The target was a DUF4806 domain-containing protein from Aphidinae.

Target sequence: MAQRMEIIESRLENIPSYDISNFNNNDSSLIDRDFNISLDNLIDLEIFEEKISGSKEFRTQLVNKLSYIGGKHVKAMVKRVMGKLFKDELLKDFSYTGKKGKKKFCSLGCTSVIFDAVKKQNKFQNSSQNEMEEIIKYVLAQAPFNLKRISDKNFSA

Starting nanobody, numbered sequentially along the chain: QVQLQESGGGLVQAGGSLRLSCAASGRTFSIRTMGWFRQAPGKEREFVAAIRLSGGLTYDADSVKGRFAISRDNAKNTVYLQMNSLKPEDTAVYYCAALIRILDYDDPDAVDYWGQGTQVTVSS

The two are predicted to dock like this:
């Protein structure tokens, strides 16, 4: 448990750093390539979720880092934030409300972090939670298909 | 090993209130989530409420939302269920639950430790 929390914190801390407090939204595409947490299994998700719950400082830093990702519109930003946090190998096991034997995404602390990160963008501060929820549902629904496409292409070139 | 001891059950009139307590003892360092389930006669055990021990995030079943509130006293290793506006359909044995993880908090098959249960009876 403690060792895996250190690994997750190291992933967050070892991302090539700009001074996040001074980051300008205009360079969001470059930050997307350099900032990636990439949770791919339930054990690491449990550890990450516990850190979000147990540390207001960690949660605040996470919201700030994710808010700098930005996007042209709410859908683009939500998709990019989801891609920075999660691999499709993990997302395939979730639906938003936990239907059909899948785990509940809406119960995660990450869900509220995503909402806060999007609303921290001035142009998205009035975005509805329902709009963001529908985008998350779309991303979750696509995860199994994305995995199939990647598998089909891995050795075709 | 973890032991859970419930208290605070009893008979109450509809519209009344009760507060359940659950004290955890033993090797509690591994516990990440505590909560309450209930079981009415002839029915399956159903989720009522849960609290993440780190940070205190809470979850409530829809059937009790706005009426029941779960809380924790870290110093006493104790969780509470405040039950307000009680209805006859809340009559059940209430079980304290402890989990070593925070996902699947509402699945009785994911519970690692159970209390013995305390009867709550709500008369009309």
């Amino acid at each position: 448990m403690a060792q895996r929390m250190e690994i997750i914190e190291s992933r967050l801390e070892n991302i090539p750093s700009y001074d996040i407090s001074n980051f300008n939204n205009n360079d969001s595409s470059l930050i997307d390539r350099d900032f990636n947490i990439s949770l791919d299994n339930l054990i690491d998700l449990e550890i990450f979720e516990e850190k979000i719950s147990g540390s207001k400082e960690f949660r605040t830093q996470l919201v700030n880092k994710l808010s700098y990702i930005g996007g042209k519109h709410v859908k683009a930003m939500v998709k990019r934030v989801m891609g920075k946090l999660f691999k499709d190998e993990l997302l395939k096991d979730f639906s938003y409300t936990g239907k059909k034997g899948k785990k509940k995404f809406c119960s995660l602390g990450c869900t509220s972090v995503i909402f806060d990160a999007v609303k921290k963008q001035n142009k998205f501060q009035n975005s509805s939670q329902n709009e963001m929820e529908e985008i998350i549902k779309y991303v979750l629904a696509q995860a199994p298909f994305n995995l199939k496409r990647i598998s089909d292409k891995n050795f075709s070139a | 090993q973890v032991q859970l001891q419930e208290s605070g059950g009893g008979l109450v009139q509809a519209g009344g209130s009760l507060r359940l307590s659950c004290a955890a003892s033993g090797r509690t360092f591994s516990i990440r989530t505590m909560g309450w389930f209930r079981q009415a006669p002839g029915k399956e055990r159903e989720f009522v409420a849960a609290i993440r021990l780190s940070g205190g995030l809470t979850y409530d079943a829809d059937s009790v939302k706005g009426r029941f509130a779960i809380s924790r006293d870290n110093a006493k290793n104790t969780v509470y269920l405040q039950m307000n506006s009680l209805k006859p359909e809340d009559t059940a044995v209430y079980y304290c639950a402890a989990l070593i993880r925070i996902l699947d908090y509402d699945d009785p098959d994911a519970v690692d430790y159970w209390g013995q249960g305390t009867q709550v009876t709500v008369s009309s």

Every structure and binding outcome here was predicted by computation, and none was measured.

The first trial made the edit S54R in the nanobody's CDR2 loop, where serine only grazed target residues E50, S53 and G54. Computed binding stayed about level, so the starting design remained the baseline. The arginine rested against target G54, and binder R101 picked up contact with target E46, but these additions brought no clear benefit.

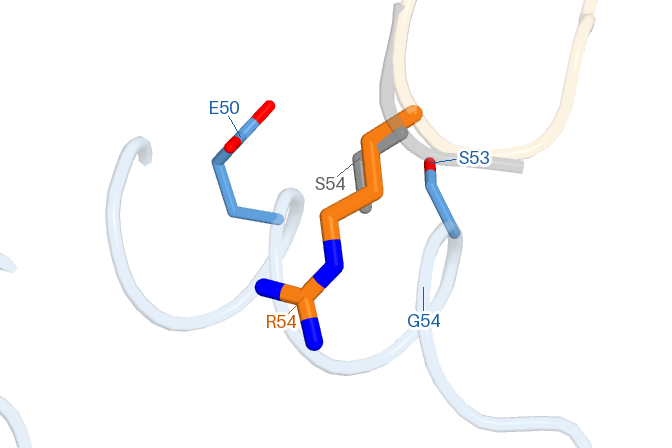
S54R beside target E50, S53 and G54, with the old side chain in gray, the new one in orange and target residues in blue. Only one of the repeated predictions is pictured each time, with dashes for its possible hydrogen bonds; only those that persist from model to model count as bonds in the text.

Next came Y105N in CDR3, replacing a tyrosine that lay against target S107. Predicted affinity fell sharply. The variant had no reliable binding pose, so its contacts could not be read, but the small amide probably could not replace the ring's broad packing surface.

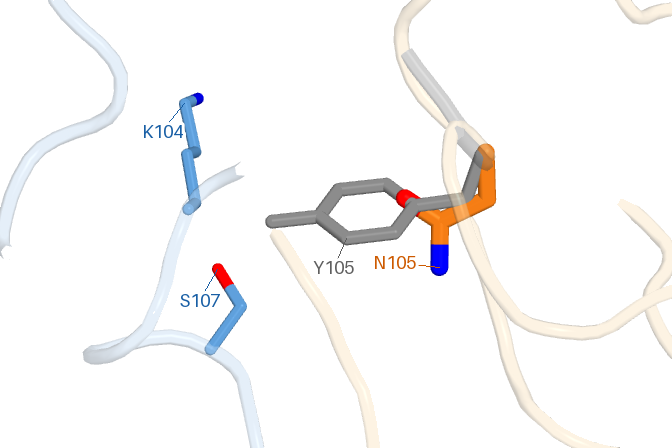
Y105N laid onto the baseline pose, near target K104 and S107.

Y105Q swapped the same tyrosine on target S107 for glutamine, one carbon longer than asparagine. This was also predicted to be very damaging. Again no dependable pose emerged, suggesting that extra reach did not make an amide a substitute for the ring.

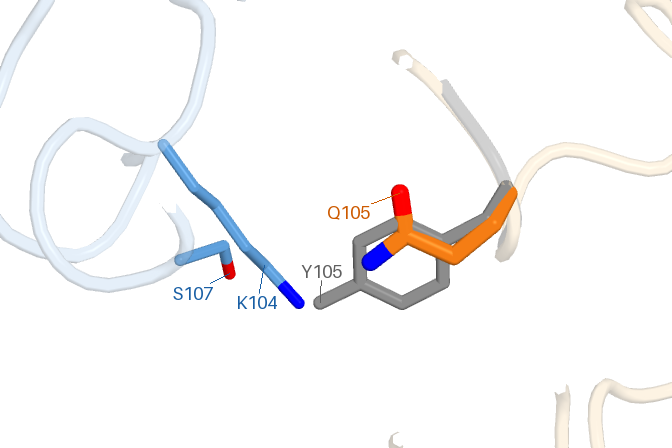
Y105Q laid onto the baseline pose, near target K104 and S107.

L103N changed a CDR3 leucine that packed against target L45 and E46 and hydrogen-bonded to E46 through its backbone. Computed binding went far down, and the nanobody could not be placed with confidence. Asparagine is close to leucine in size but polar, which likely suited the hydrophobic surface around target L45 poorly.

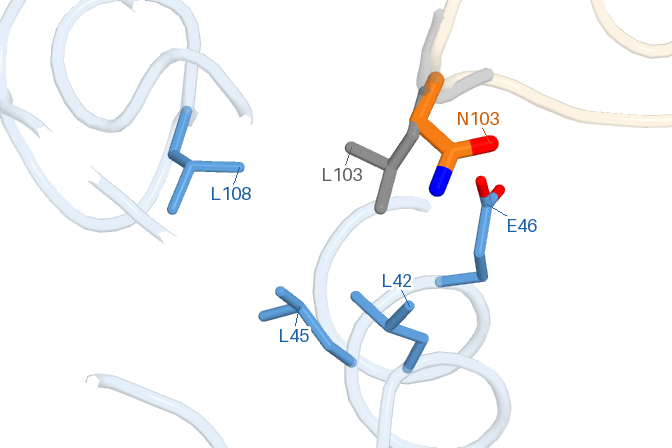
L103N laid onto the baseline pose, with target L42, L45, E46 and L108.

S54I returned to the serine at the fringe of target E50, S53 and G54. Predicted affinity rose, and this design became the baseline. The backbone of I54 hydrogen-bonded to target S53, while binder L57 gained packing against S53 and binder I102 against target E46. Since the new bond came from the backbone, the branched side chain may have helped by settling the loop.

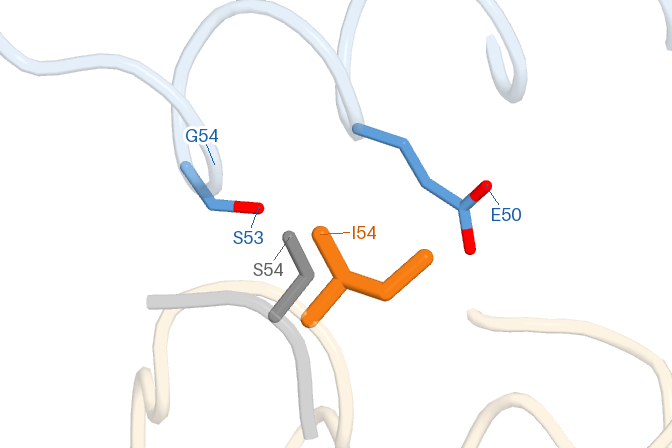
S54I beside target E50, S53 and G54.

With I54 in place, R52L removed a CDR2 arginine that formed a salt bridge with target E49. The edit was predicted to be severely damaging and left no trustworthy pose. Leucine cannot pair with a carboxylate, so the lost charge was a likely cause.

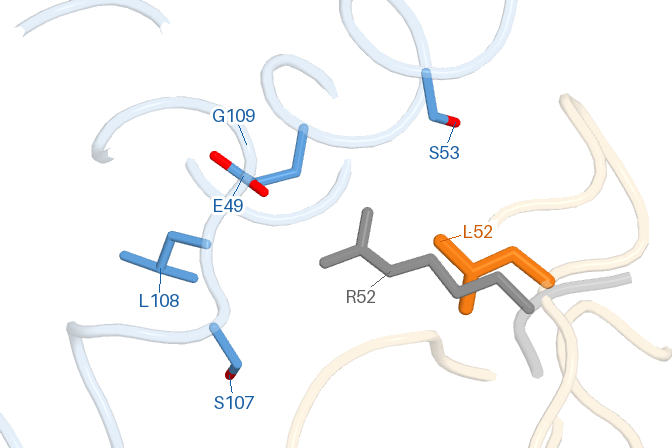
R52L among target E49, S53, S107, L108 and G109.

R101D reversed the charge of a CDR3 arginine that leaned on target E46. Predicted affinity dropped steeply, with no convincing placement of the nanobody. An aspartate here would plausibly be repelled by the target's acidic run of E46, E49 and E50.

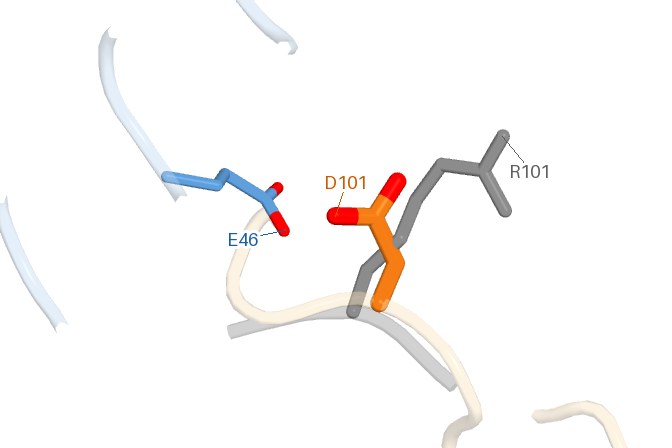
R101D laid onto the baseline pose, beside target E46.

G55S added a small side chain to a CDR2 glycine that only brushed target S53 and G54. Computed binding went down heavily, and the pose became uncertain. Such faint contacts did not explain the loss, though the loop may have needed a backbone turn that glycine makes easily.

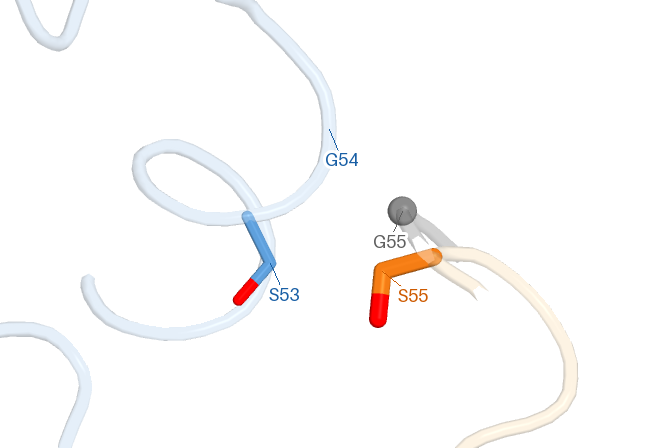
G55S near target S53 and G54.

In CDR1, R32L replaced the arginine that made a salt bridge with target E50. A large fall in predicted affinity followed. The leucine touched target R11 and E50 in a shifted pose. Binder R52 and I102 gained contacts with target S53 and E50 respectively, but binder I54 and L57 lost their links to S53, and I102 its packing on target E46. The rearrangement apparently could not make up for the missing charge pair.

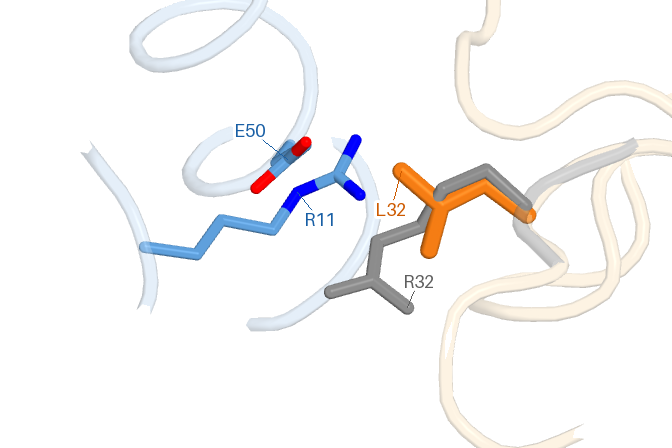
R32L with target R11 and E50, the old binder laid onto the new pose.

R101Y put an aromatic ring where arginine had rested on target E46. This was predicted to be highly damaging. The tyrosine still met E46 and also reached target R4, which packed against binder I100 and formed a salt bridge with binder D112. Binder L57, however, came off target S53. The added contacts did not account for the result, but together with R101D it suggested that positive charge mattered here.

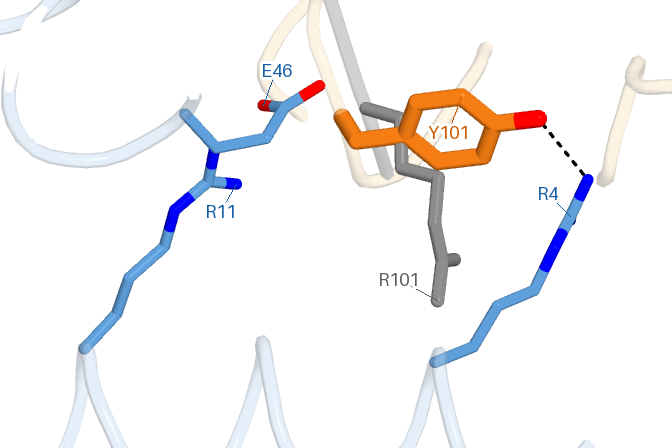
R101Y with target R4, R11 and E46, the old binder laid onto the new pose.

Y105T put a short, branched residue in place of the tyrosine on target S107. Computed binding went down a long way. Threonine made no lasting contact with the target, presumably because it was too short. Binder I54 and L57 also lost their links to target S53, although binder R52 gained a hydrogen bond there and binder I102 reached target E50.

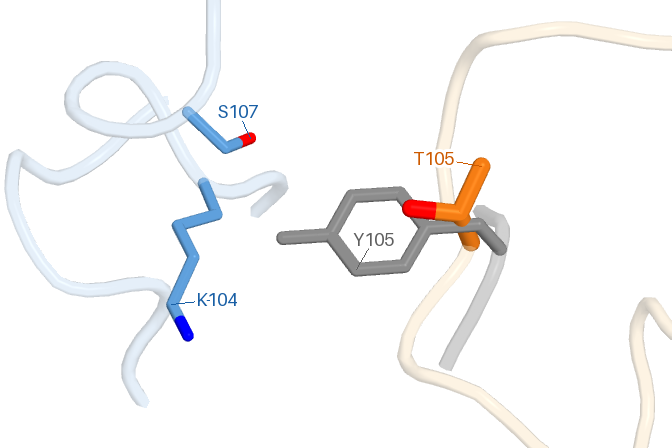
Y105T near target K104 and S107.

Y59G stripped away a CDR2 side chain that lay against target S107 and hydrogen-bonded to its backbone. Predicted affinity fell far below the baseline. Glycine held no steady contact, the pose moved, and binder I54 and L57 again lost their links to target S53. New contacts from binder R52, I102 and Y105 did not compensate, suggesting that Y59 helped anchor the whole arrangement.

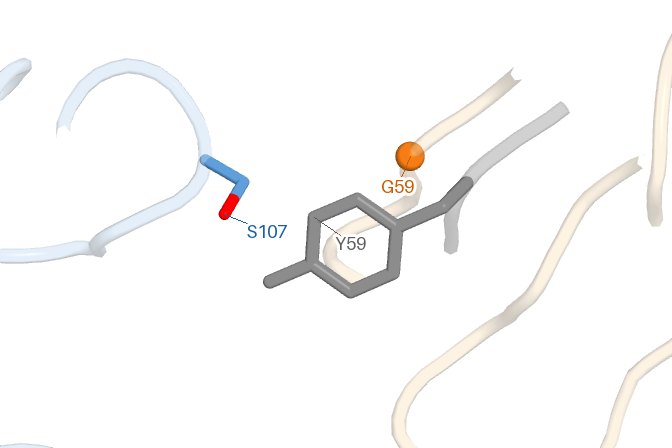
Y59G beside target S107.

I54M exchanged the isoleucine whose backbone bonded to target S53 for a longer, unbranched residue. Computed binding went down, so I54 stayed. Methionine kept that bond and packed against target E50 and G54, but binder L57 lost its contact with S53. The stiffer isoleucine may have supported the loop better than flexible methionine or arginine.

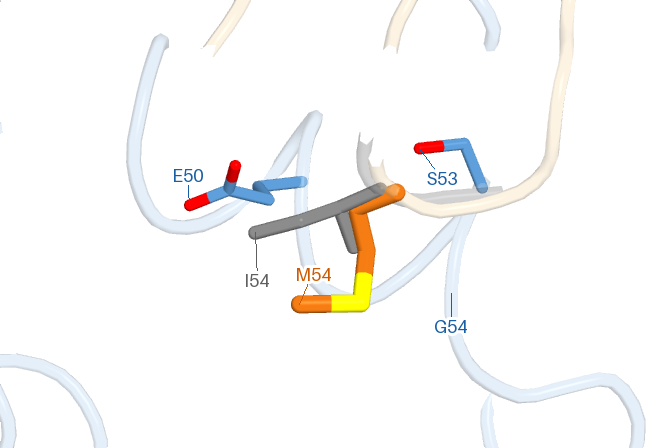
I54M beside target E50, S53 and G54.

G55H placed a ring at the glycine that skimmed target S53 and G54. The edit was predicted to be very damaging and gave no reliable pose. With small serine and bulky histidine faring alike, the likely problem was having a side chain there at all.

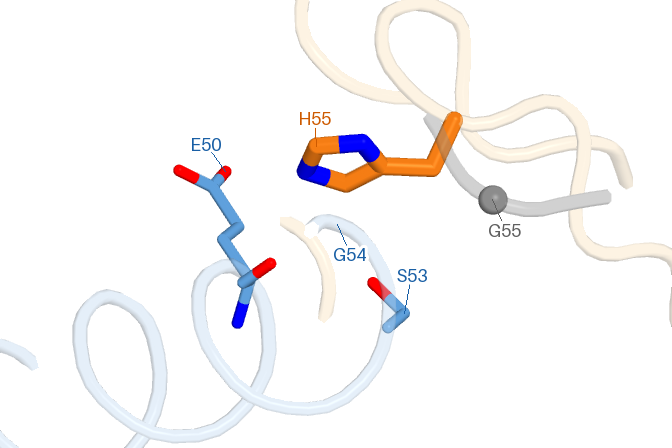
G55H near target E50, S53 and G54.

L57Y enlarged the CDR2 leucine that sat against target S53. Computed binding went up, and Y57 joined I54 in the baseline. The tyrosine had the same partner, so no new contact explained the gain. Its flat ring may simply have covered that end of the target helix better.

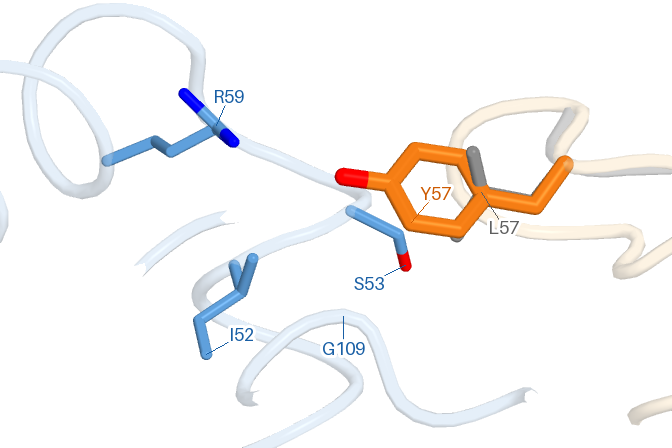
L57Y with target I52, S53, R59 and G109.

L103F changed the CDR3 leucine that, in this baseline, met target E46 through packing and a backbone hydrogen bond. The edit was predicted to be advantageous and was carried forward. Phenylalanine packed against target L42, L45, E46 and K103. Binder R52 traded a hydrogen bond to the backbone of target E49 for one to that of S107, and binder Y57 reached target G109. A larger nonpolar group probably filled this patch more fully, consistent with the poor showing of polar asparagine.

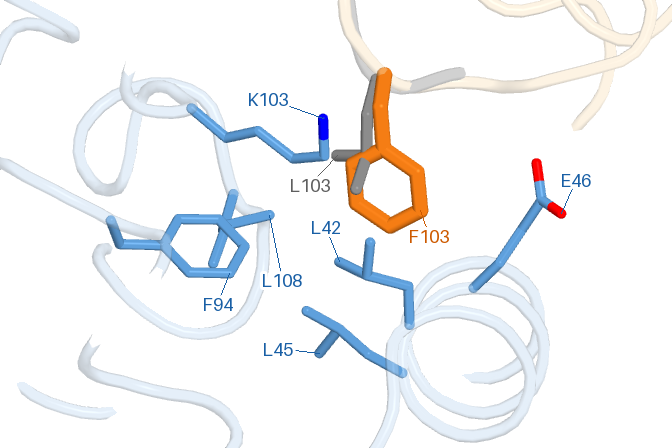
L103F with target L42, L45, E46, F94, K103 and L108, the old binder laid onto the new pose.

Y105T was then tried on the updated baseline, where the tyrosine lay against both target K104 and S107. Predicted affinity again fell sharply. Threonine found no stable partner, suggesting that the rings at binder positions 57 and 103 had not made this one dispensable.

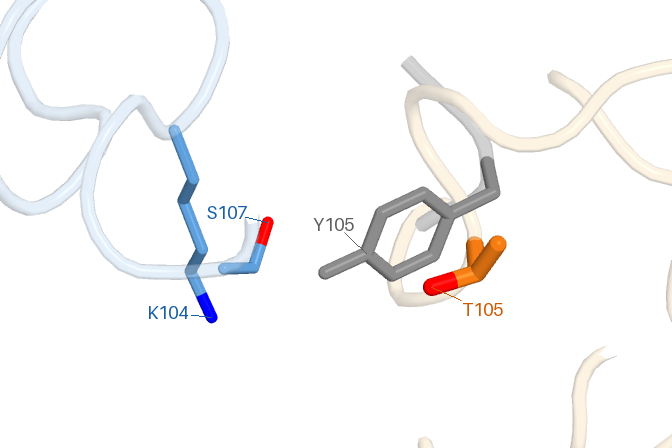
Y105T near target K104 and S107.

I100L altered the branching of a CDR3 residue in only glancing contact with target E46. It was predicted to be tolerated, with no clear gain, and the baseline was kept. The pose shifted, but leucine remained just as peripheral, which may be why the swap mattered so little.

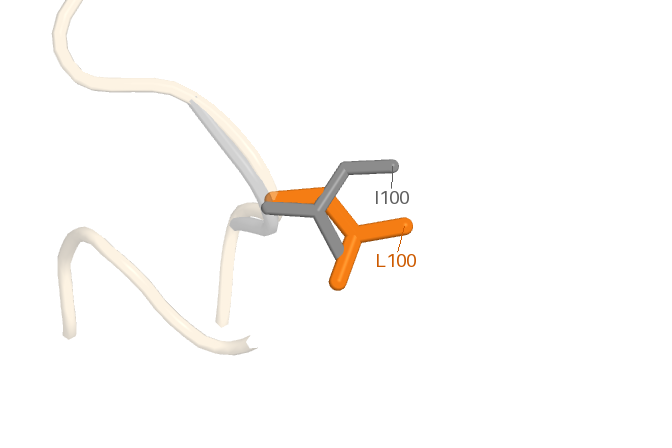
I100L, with no target residue close enough to be drawn.

The best design overall combined S54I, L57Y and L103F. Its computed binding was far above that of the starting nanobody, and its interface was predicted with confidence.

Final sequence: QVQLQESGGGLVQAGGSLRLSCAASGRTFSIRTMGWFRQAPGKEREFVAAIRLIGGYTYDADSVKGRFAISRDNAKNTVYLQMNSLKPEDTAVYYCAALIRIFDYDDPDAVDYWGQGTQVTVSS

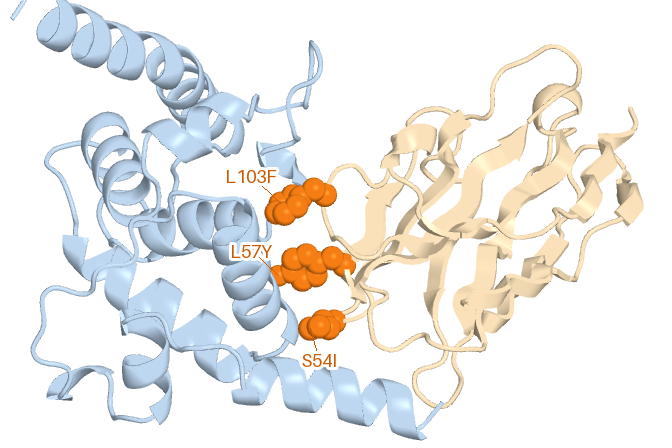
The final complex, with the target in pale blue, the binder in pale orange and the side chains changed from the start as orange spheres.

Against this target, the predictions favored matching charges across the site. Binder R32, R52 and R101 formed salt bridges with target E50, E49 and E46 respectively, and every replacement tried for those arginines sharply lowered predicted affinity. Binder D104 and D106 paired with target K103 and K104, though neither aspartate was tested by an edit.

Around those charges, the predictions favored broad side chains: a large hydrophobic ring at binder position 103 against target L42 and L45, tyrosine at 57 against target S53 and G109, and tyrosines at 59 and 105 against target S107. Binder I102, also never edited, packed against target E46 and E49. In CDR2, isoleucine was the best residue tried at 54, and glycine at 55.

The edits to avoid were those that removed the arginines' charge, shrank the tyrosines on target S107, put a small polar residue at binder position 103 or gave position 55 a side chain. Extra contacts alone were a poor guide, since several variants gained them while predicted affinity stayed flat or fell.